# A minibinder for a helix and strand edge of a DUF1818 protein

The binder covered a helix, a neighbouring β-strand and the loop joining them on a DUF1818 domain-containing protein from Cyanophyceae. This surface mixed methionines and leucines with many acidic side chains.

Target sequence: MTHDRAPQSSSSPVAPSRLVKEGEGWRLGWDPAAPVFQGLVGGSDWAFELTAAELADFCRLVQELATTMAEMEGLVMAEEQLTLEAASDRLGLEAEGFAHAYDLTLILHQGRGAEGHWCPGAVAELVRAVQGLQVFC

Starting binder, 83 residues: MDYIRIKKRFDSESSSEAKYDYLYEMVAFLIKENPNYEIALKRFRSKGRDLEHMEEAFNALAESMPREEFIERLKEFRELIEQ

This is the structural model for those sequences.
């Protein structure tokens, strides 16, 4: 019979918490204990697993796009639309629409070949969810 | 290598003359305040409301300076026309 302390696999350090947030048309996940794909982004019927580096890029660039859209509000005529492009080596993002109601498209680079899209209602909620994950971004 | 680019595609199907006037004056302002674009300013004015040219100029100017500076110049333009 092994000692009680030895059978207590809970003697391992507490694993970082897994987070999943979702709303209408969007999903955002972070699992720091996952071996390869710690991140997840998606919509109602699609999702992409992301490495931690890809998720960090996604969160950083989404927040920069949202900040830039907010700064552009009032600088163009109310009926005009903007396109903002953001990219890192790992992914590209495109925000298109009105400064207060725009869609978002994600393209994963480097042979991943994945493309996802969020409608404006989902983008507003997704941006807030990304801001709640700031410690990881 | 991270980047963020502001782009605008001017829609030729717009019927608003006020929209064209606003876009033209915005781009002319941005060009005029950049001495590296003096020749471009003269060329831009000679082409008038050529949407392809305005689009190219806007996008090139947005890429020619830090995003924060570009937005500050847009704010300056906005203040000028809203006196």
């Amino acid at each position: 019979m092994t000692h009680d302390r030895a059978p207590q696999s809970s003697s391992s350090p507490v694993a970082p918490s897994r987070l999943v947030k979702e709303g209408e048309g969007w999903r955002l996940g972070w699992d720091p204990a996952a071996p390869v794909f710690q991140g997840l982004v998606g919509g109602s019927d699609w999702a992409f697993e992301l490495t931690a580096a890809e998720l960090a890029d996604f969160c950083r660039l989404v927040q920069e796009l949202a900040t830039t859209m907010a700064e552009m509000e009032g600088l163009v005529m109310a009926e005009e639309q903007l396109t903002l492009e953001a990219a890192s080596d790992r992914l590209g993002l495109e925000a298109e629409g009105f400064a207060h109601a725009y869609d978002l498209t994600l393209i994963l680079h480097q042979g991943r070949g994945a493309e996802g899209h969020w409608c404006p209602g989902a983008v507003a909620e997704l941006v807030r969810a990304v801001q709640g994950l700031q410690v990881f971004c | 290598m991270d980047y963020i680019r502001i782009k605008k595609r001017f829609d030729s199907e717009s019927s608003s003359e006020a929209k064209y006037d606003y876009l033209y004056e915005m781009v002319a302002f941005l060009i005029k305040e950049n001495p590296n674009y003096e020749i471009a300013l003269k060329r831009f004015r000679s082409k008038g409301r050529d949407l392809e040219h305005m689009e190219e100029a806007f996008n090139a100017l947005a890429e020619s300076m830090p995003r924060e500076e570009f937005i500050e110049r847009l704010k300056e333009f906005r203040e000028l026309i809203e006196q």

At the start, the binder's first strand paired with the target's strand, while its first and fourth helices lay against the target's loop and helix. Nothing was measured in a laboratory: all structures and outcomes were computed predictions. Each mutant was made from, and compared with, the best binder so far, called the working design. Residues are the binder's unless marked as the target's.

## 1. A18V and R78H

A18, in the first helix, grazed target M77. R78, in the fourth, lay against target G74 and L75 and hydrogen-bonded to the glycine's backbone. The predicted interaction suffered badly. The mutant could not be placed reliably on the target, so no contacts explained the loss, and either substitution could have caused it.

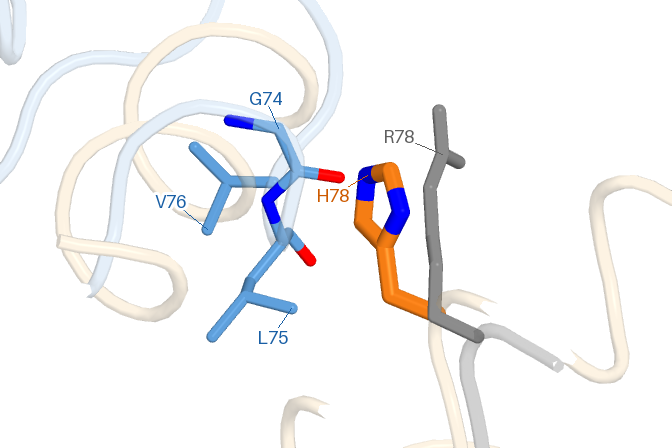
R78H is overlaid on the earlier design's pose near target G74, L75 and V76, with the old side chain gray, the new one orange and target residues blue. Dashes in these pictures mark polar contacts in a single prediction; the text follows the consensus of the predictions, so the two can differ.

## 2. Y3N

Y3, in the first strand, paired backbone to backbone with target A87 and rested against it. The mutant was predicted to bind about as well as the working design. N3 gave up the packing but kept the hydrogen bond, and I4 reached target L65. The backbone pairing apparently mattered more than the aromatic ring.

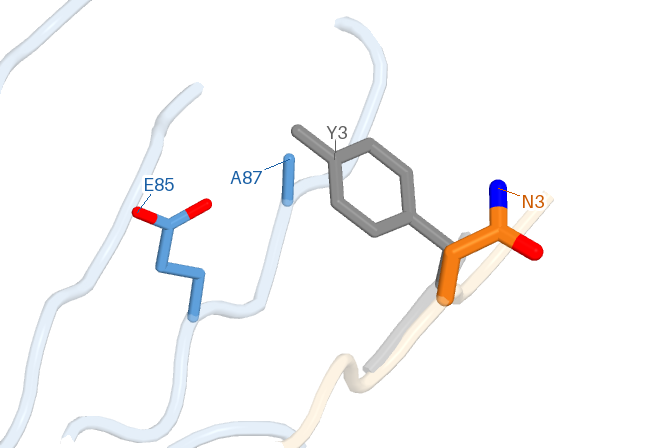
Y3N is shown beside target E85 and A87.

## 3. D2V and R78Y

D2, in the N-terminal loop, formed a salt bridge with target R60 and touched target S88, while R78 held target G74 and L75. Of the two designs, the better predicted binder was the working design. No dependable complex emerged for the mutant, leaving the effects of the lost charges and the new ring unresolved.

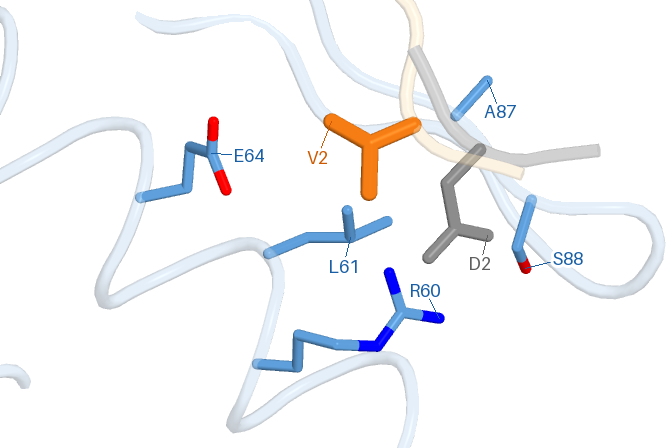
D2V is shown with target R60, L61, E64, A87 and S88.

## 4. Y3L and K7R

Along the strand, Y3 paired with target A87, and K7 paired with target T83 while forming a salt bridge to target E85. The binder's modelled hold was essentially unchanged. Both backbone bonds and the bridge survived, which probably made up for reduced packing and a lost hydrogen bond from K8 to target Q81.

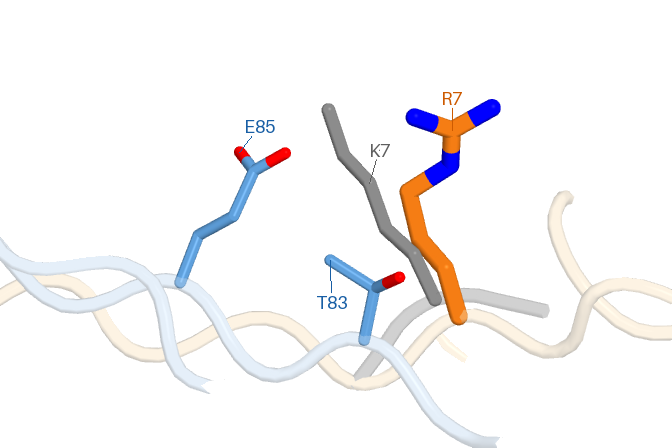
K7R is shown beside target T83 and E85.

## 5. K7E and K19E

K7 bridged to target E85, and K19, in the first helix, leaned on target M77 and E80. Computationally, the mutant bound comparably to the working design. E7 kept its backbone bond and E19 still touched target M77, although they sat near the like charges of target E85 and E79, respectively. Solvent may have screened the repulsion.

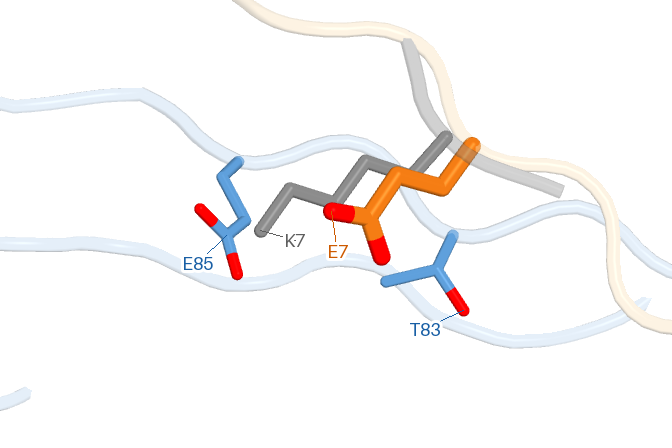
K7E is shown beside target T83 and E85.

## 6. D2G and R5H

D2 bridged to target R60, and R5, in the strand, paired with the backbone of target E85. The predicted interaction was largely unaffected. G2 only brushed the target, H5 preserved the pairing, and I4 gained contact with target L65. The salt bridge at position 2 therefore looked dispensable.

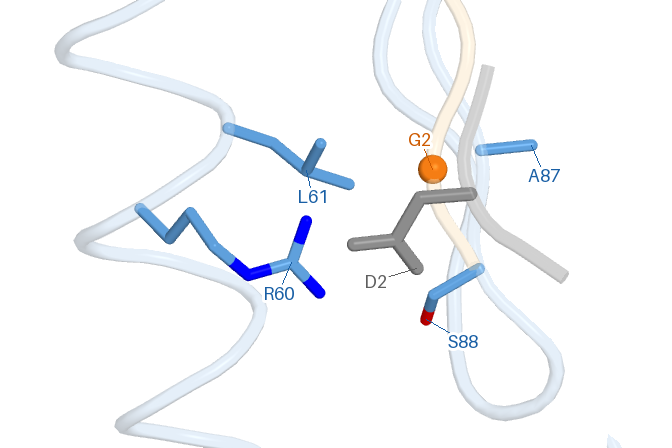
D2G is shown with target R60, L61, A87 and S88.

## 7. R9S and A18E

R9, at the strand's end, had no lasting target contact, and A18 grazed target M77. The mutant was expected to bind more avidly than the working design, and both substitutions were carried forward.

S9 lay against target Q81 and paired with its backbone, while K8 lost its hydrogen bond to that residue. E18 remained at the margin. Extending the strand pairing was a plausible source of the gain, though neither substitution was tested alone.

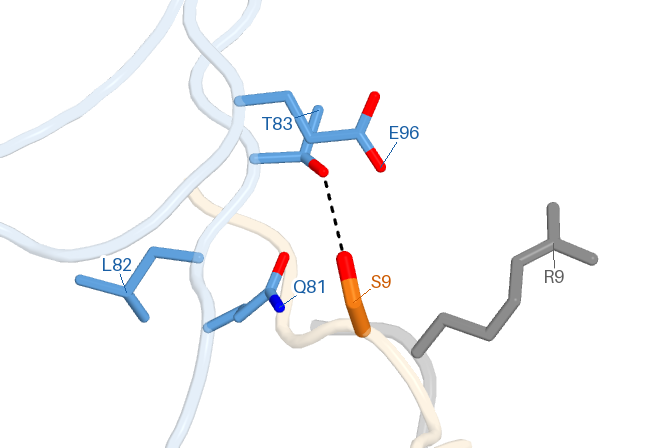
R9S is shown with target Q81, L82, T83 and E96.

## 8. M26R

M26, in the first helix, made only glancing contact with target L75. Between the mutant and the working design, the better predicted binder was the mutant by far, and M26R was kept.

R26 formed a salt bridge with target E80. Elsewhere, L23 met target M77 and D2 met target L61, while a few contacts lapsed, including the bond from M1 to target D89. Arginine probably suited this site because its long side chain delivered a positive charge to the acidic loop, which methionine could not do.

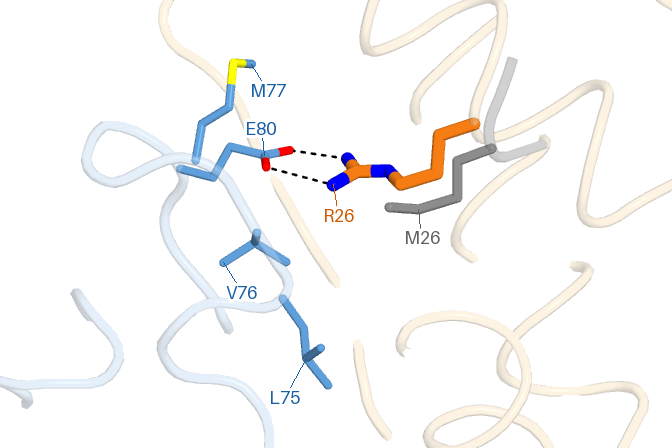
M26R is shown with target L75, V76, M77 and E80.

## 9. K75I and R78W

In the fourth helix, K75 and R78 both rested on target L75, and R78 bonded to the backbone of target G74. The mutant's predicted hold was much weaker. I75 maintained its contact, but W78 lost the hydrogen bond and hardly reached the loop. A bulky ring may have fitted poorly there, although K75I could have contributed.

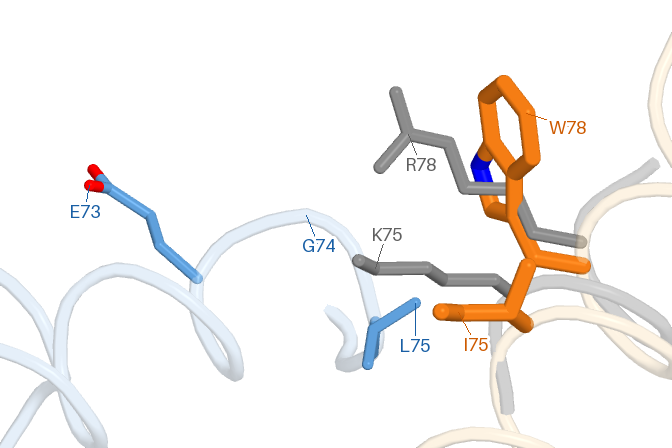
R78W and K75I are shown with target E73, G74 and L75.

## 10. R26F

R26 supplied a salt bridge to target E80. Computationally, the mutant bound very unfavorably compared with the working design. It had no trustworthy placement on the target. Since phenylalanine cannot pair with a carboxylate, this single substitution suggested that position 26 needed charge rather than bulk.

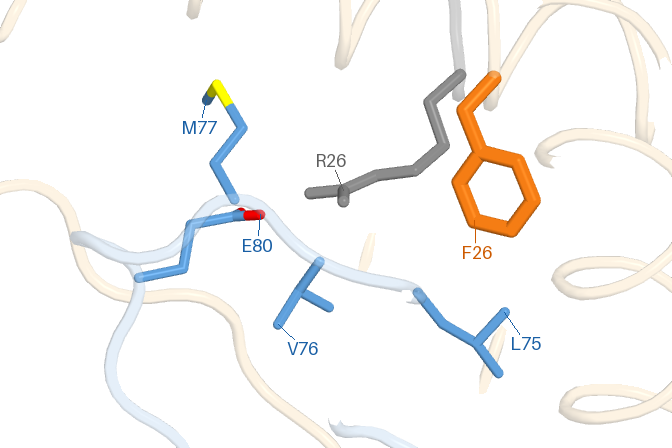
R26F is overlaid on the earlier design's pose near target L75, V76, M77 and E80.

## 11. R5K and K19V

By now, R5 made both a backbone bond and a salt bridge with target E85, and K19 touched target M77 and bridged to target E79. The modelled interaction was about the same. Both bridges disappeared, but K5 stayed paired, V19 stayed on target M77, and R67 gained a hydrogen bond to target T68. Neither bridge seemed essential.

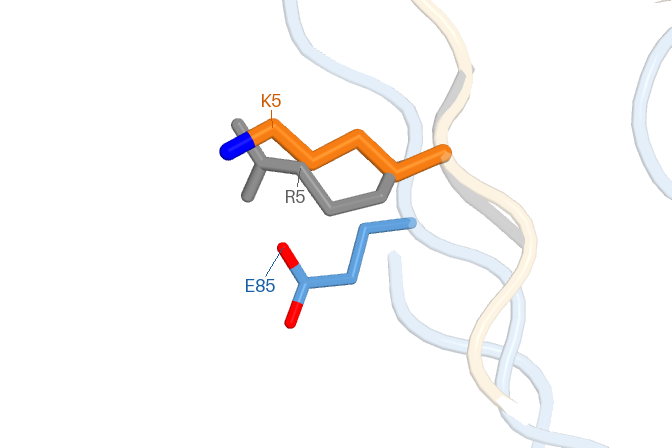
R5K is shown beside target E85.

## 12. K7Y and R78L

K7 paired with target T83 and bridged to target E85, while R78 engaged target G74 and L75. The mutant was expected to bind about as avidly as the working design. Y7 merely skimmed the target's strand, and the contacts did not explain why that was tolerated. L78 lost the hydrogen bond but still lay on target L75, suggesting that aliphatic packing could suffice there.

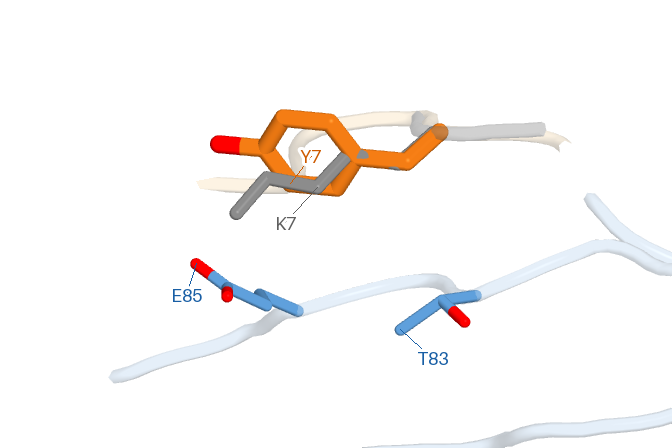
K7Y is shown beside target T83 and E85.

## 13. M1L and L74Y

M1 brushed the far end of the target's strand, and L74, in the fourth helix, nestled against target M72 and L75. Of the two designs, the working design was much the better predicted binder.

L1 made no persistent contact. Y74 kept the packing and bonded to the backbone of target L75, and R78 shifted its bond there from target G74. The larger ring may have strained a snug hydrophobic site despite the extra hydrogen bonding, but its effect was not isolated.

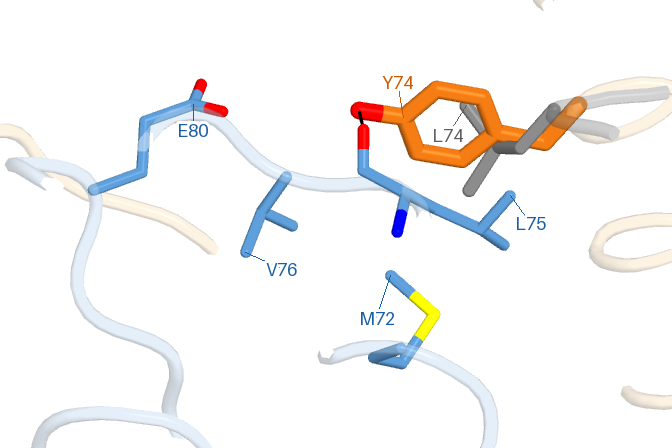
L74Y is shown with target M72, L75, V76 and E80.

## 14. K8L and L23A

K8, in the strand, formed a salt bridge with target E80, and L23, in the first helix, touched target M77. The binder's computed hold was practically unchanged. L8 settled against target V76, E80 and L82, while A23 nearly lost contact. The new hydrophobic packing may have offset the losses.

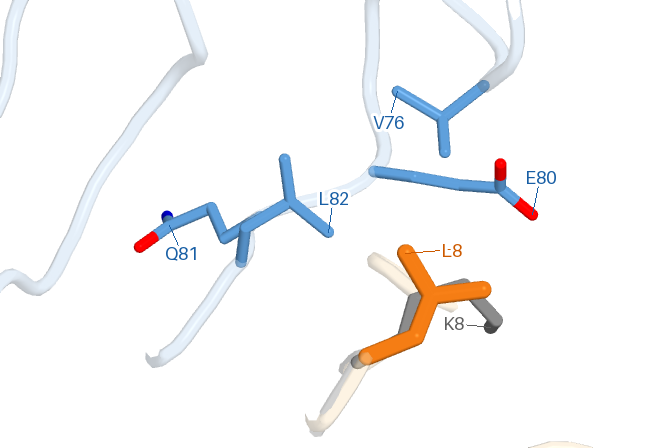
K8L is shown with target V76, E80, Q81 and L82.

## 15. K8M and R26N

K8 and R26 both bridged to target E80. In the prediction, the mutant bound far less favorably than the working design. M8 lay on target V76 and L82, but the short, neutral N26 found no stable partner, so both bridges were gone. Because a hydrophobic residue had been tolerated at position 8, losing R26 was the likelier cause.

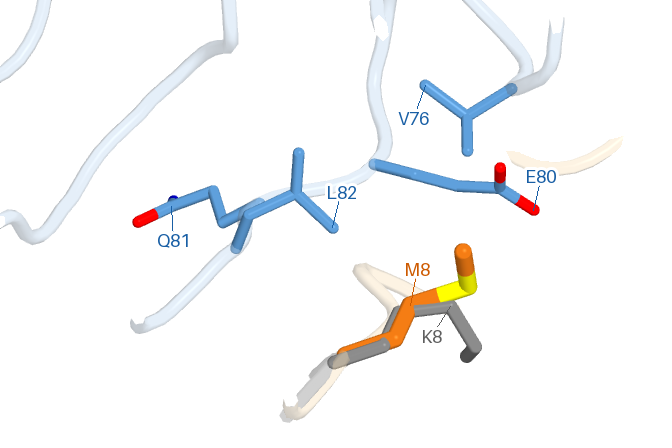
K8M is shown with target V76, E80, Q81 and L82.

## 16. F10V and K19L

F10, in the loop after the strand, and K19 both contacted target M77 and E79, with K19 bridging to the latter. The predicted interaction benefited, and this mutant became the working design.

L19 kept both contacts without the charge, V10 and L23 moved onto target E80, and M1 regained its backbone bond to target D89. Smaller or more hydrophobic side chains may have let the binder fit the loop more closely, though the credit could not be divided.

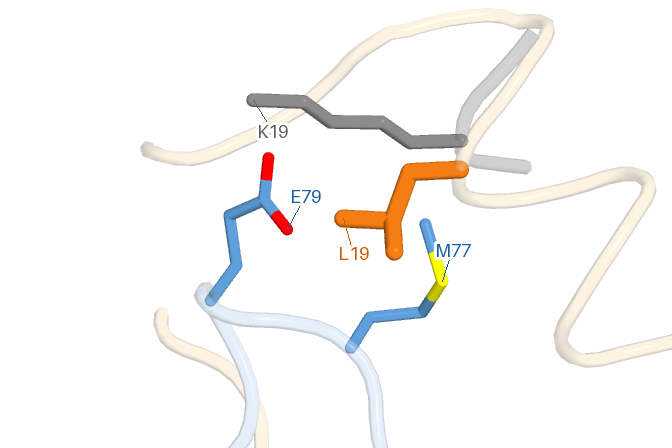
K19L is shown beside target M77 and E79.

## 17. S9T and I71A

S9 paired with target Q81, and I71, in the fourth helix, lightly touched target T68, E71, M72 and L75. The mutant was predicted to bind far less avidly than the working design. Its position on the target was too uncertain to read contacts. Threonine's branch might have crowded the strand end, or alanine might have left a cavity beside the helix.

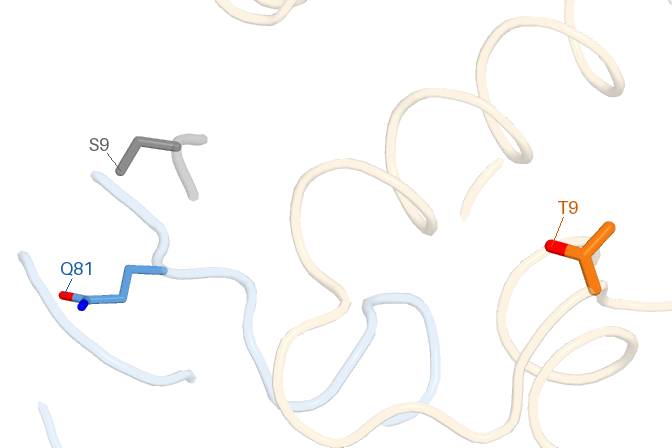
S9T is overlaid on the earlier design's pose near target Q81.

## 18. D2S and S14V

D2 bridged to target R60 and touched target S88, while S14, in the loop before the first helix, grazed target E79. Neither the mutant nor the working design stood out as the better predicted binder. S2 replaced the bridge with a hydrogen bond, and V14 rested on target E79. Both positions seemed peripheral.

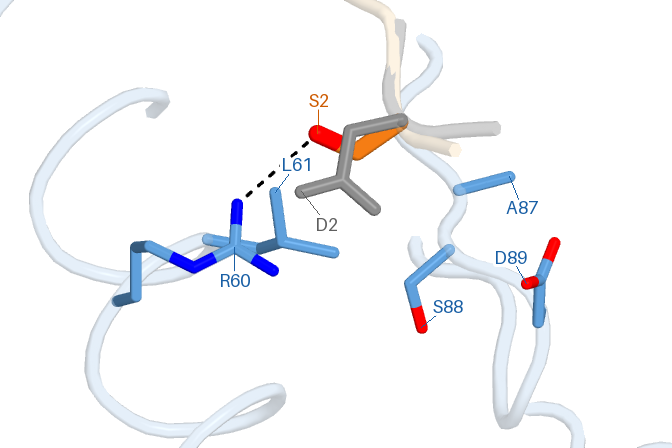
D2S is shown with target R60, L61, A87, S88 and D89.

## 19. Y20R and Y22F

In the first helix, Y20 had no regular target contact, and Y22 lay against target M77. The mutant's modelled hold was much weaker. R20 stayed clear of the target and F22 kept the packing, but the links from M1 to target D89 and from K7 to target E85 vanished. Both had been lost harmlessly before, so the contacts explained little. One of the tyrosines may have supported the binder's own fold.

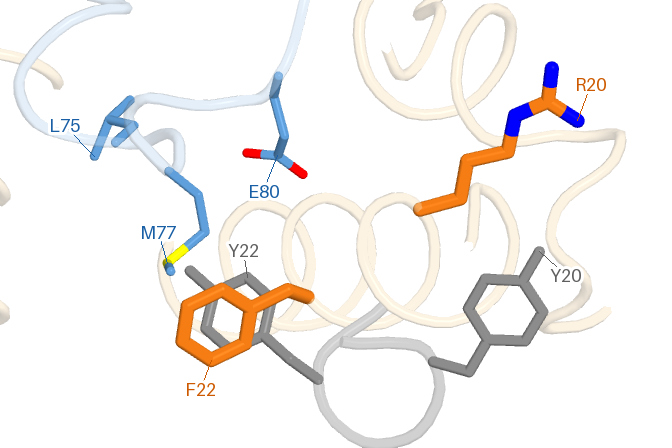
Y22F and Y20R are shown with target L75, M77 and E80.

## The final design

The best design overall was mutant 16, carrying R9S, F10V, A18E, K19L and M26R. It was predicted to bind far better than the starting binder, with a confidently modelled interface.

Final sequence: MDYIRIKKSVDSESSSEELYDYLYERVAFLIKENPNYEIALKRFRSKGRDLEHMEEAFNALAESMPREEFIERLKEFRELIEQ

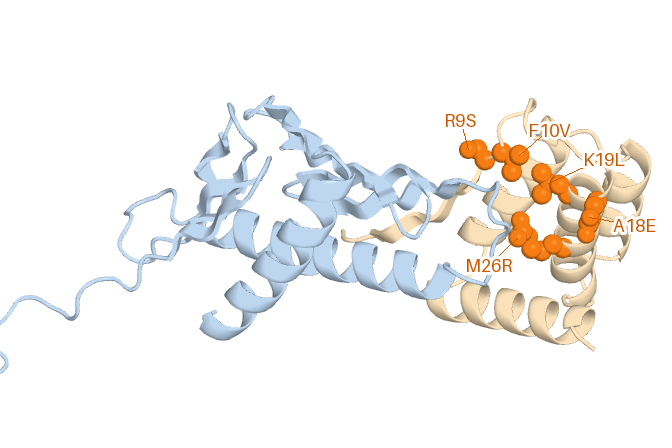
The final complex is shown with the target pale blue, the binder pale orange and the side chains that differ from the start as orange spheres.

## What this target wanted from a binder

The predictions favored a strand paired through positions 3, 5, 7 and 9 with target A87, E85, T83 and Q81. Side chains at 3, 5 and 7 could vary, as could position 2, while serine at 9 accompanied the longer pairing. I4 and I6, never substituted, packed against the target's helix and strand.

The clearest preference was for arginine at 26, long and positive enough to bridge to target E80. Salt bridges from positions 2, 5, 7, 8 and 19 appeared replaceable. Around the target's loop, the favored design placed valine at 10, leucine at 19 and tyrosine at 22, with leucine at 74 against target M72 and L75. Position 78 accepted arginine or leucine.

The main thing to avoid was a neutral residue at 26. Mutants with a ring at 74 or 78 were also predicted to bind worse, as were S9T with I71A and Y20R with Y22F, although these cautions all rested on paired substitutions.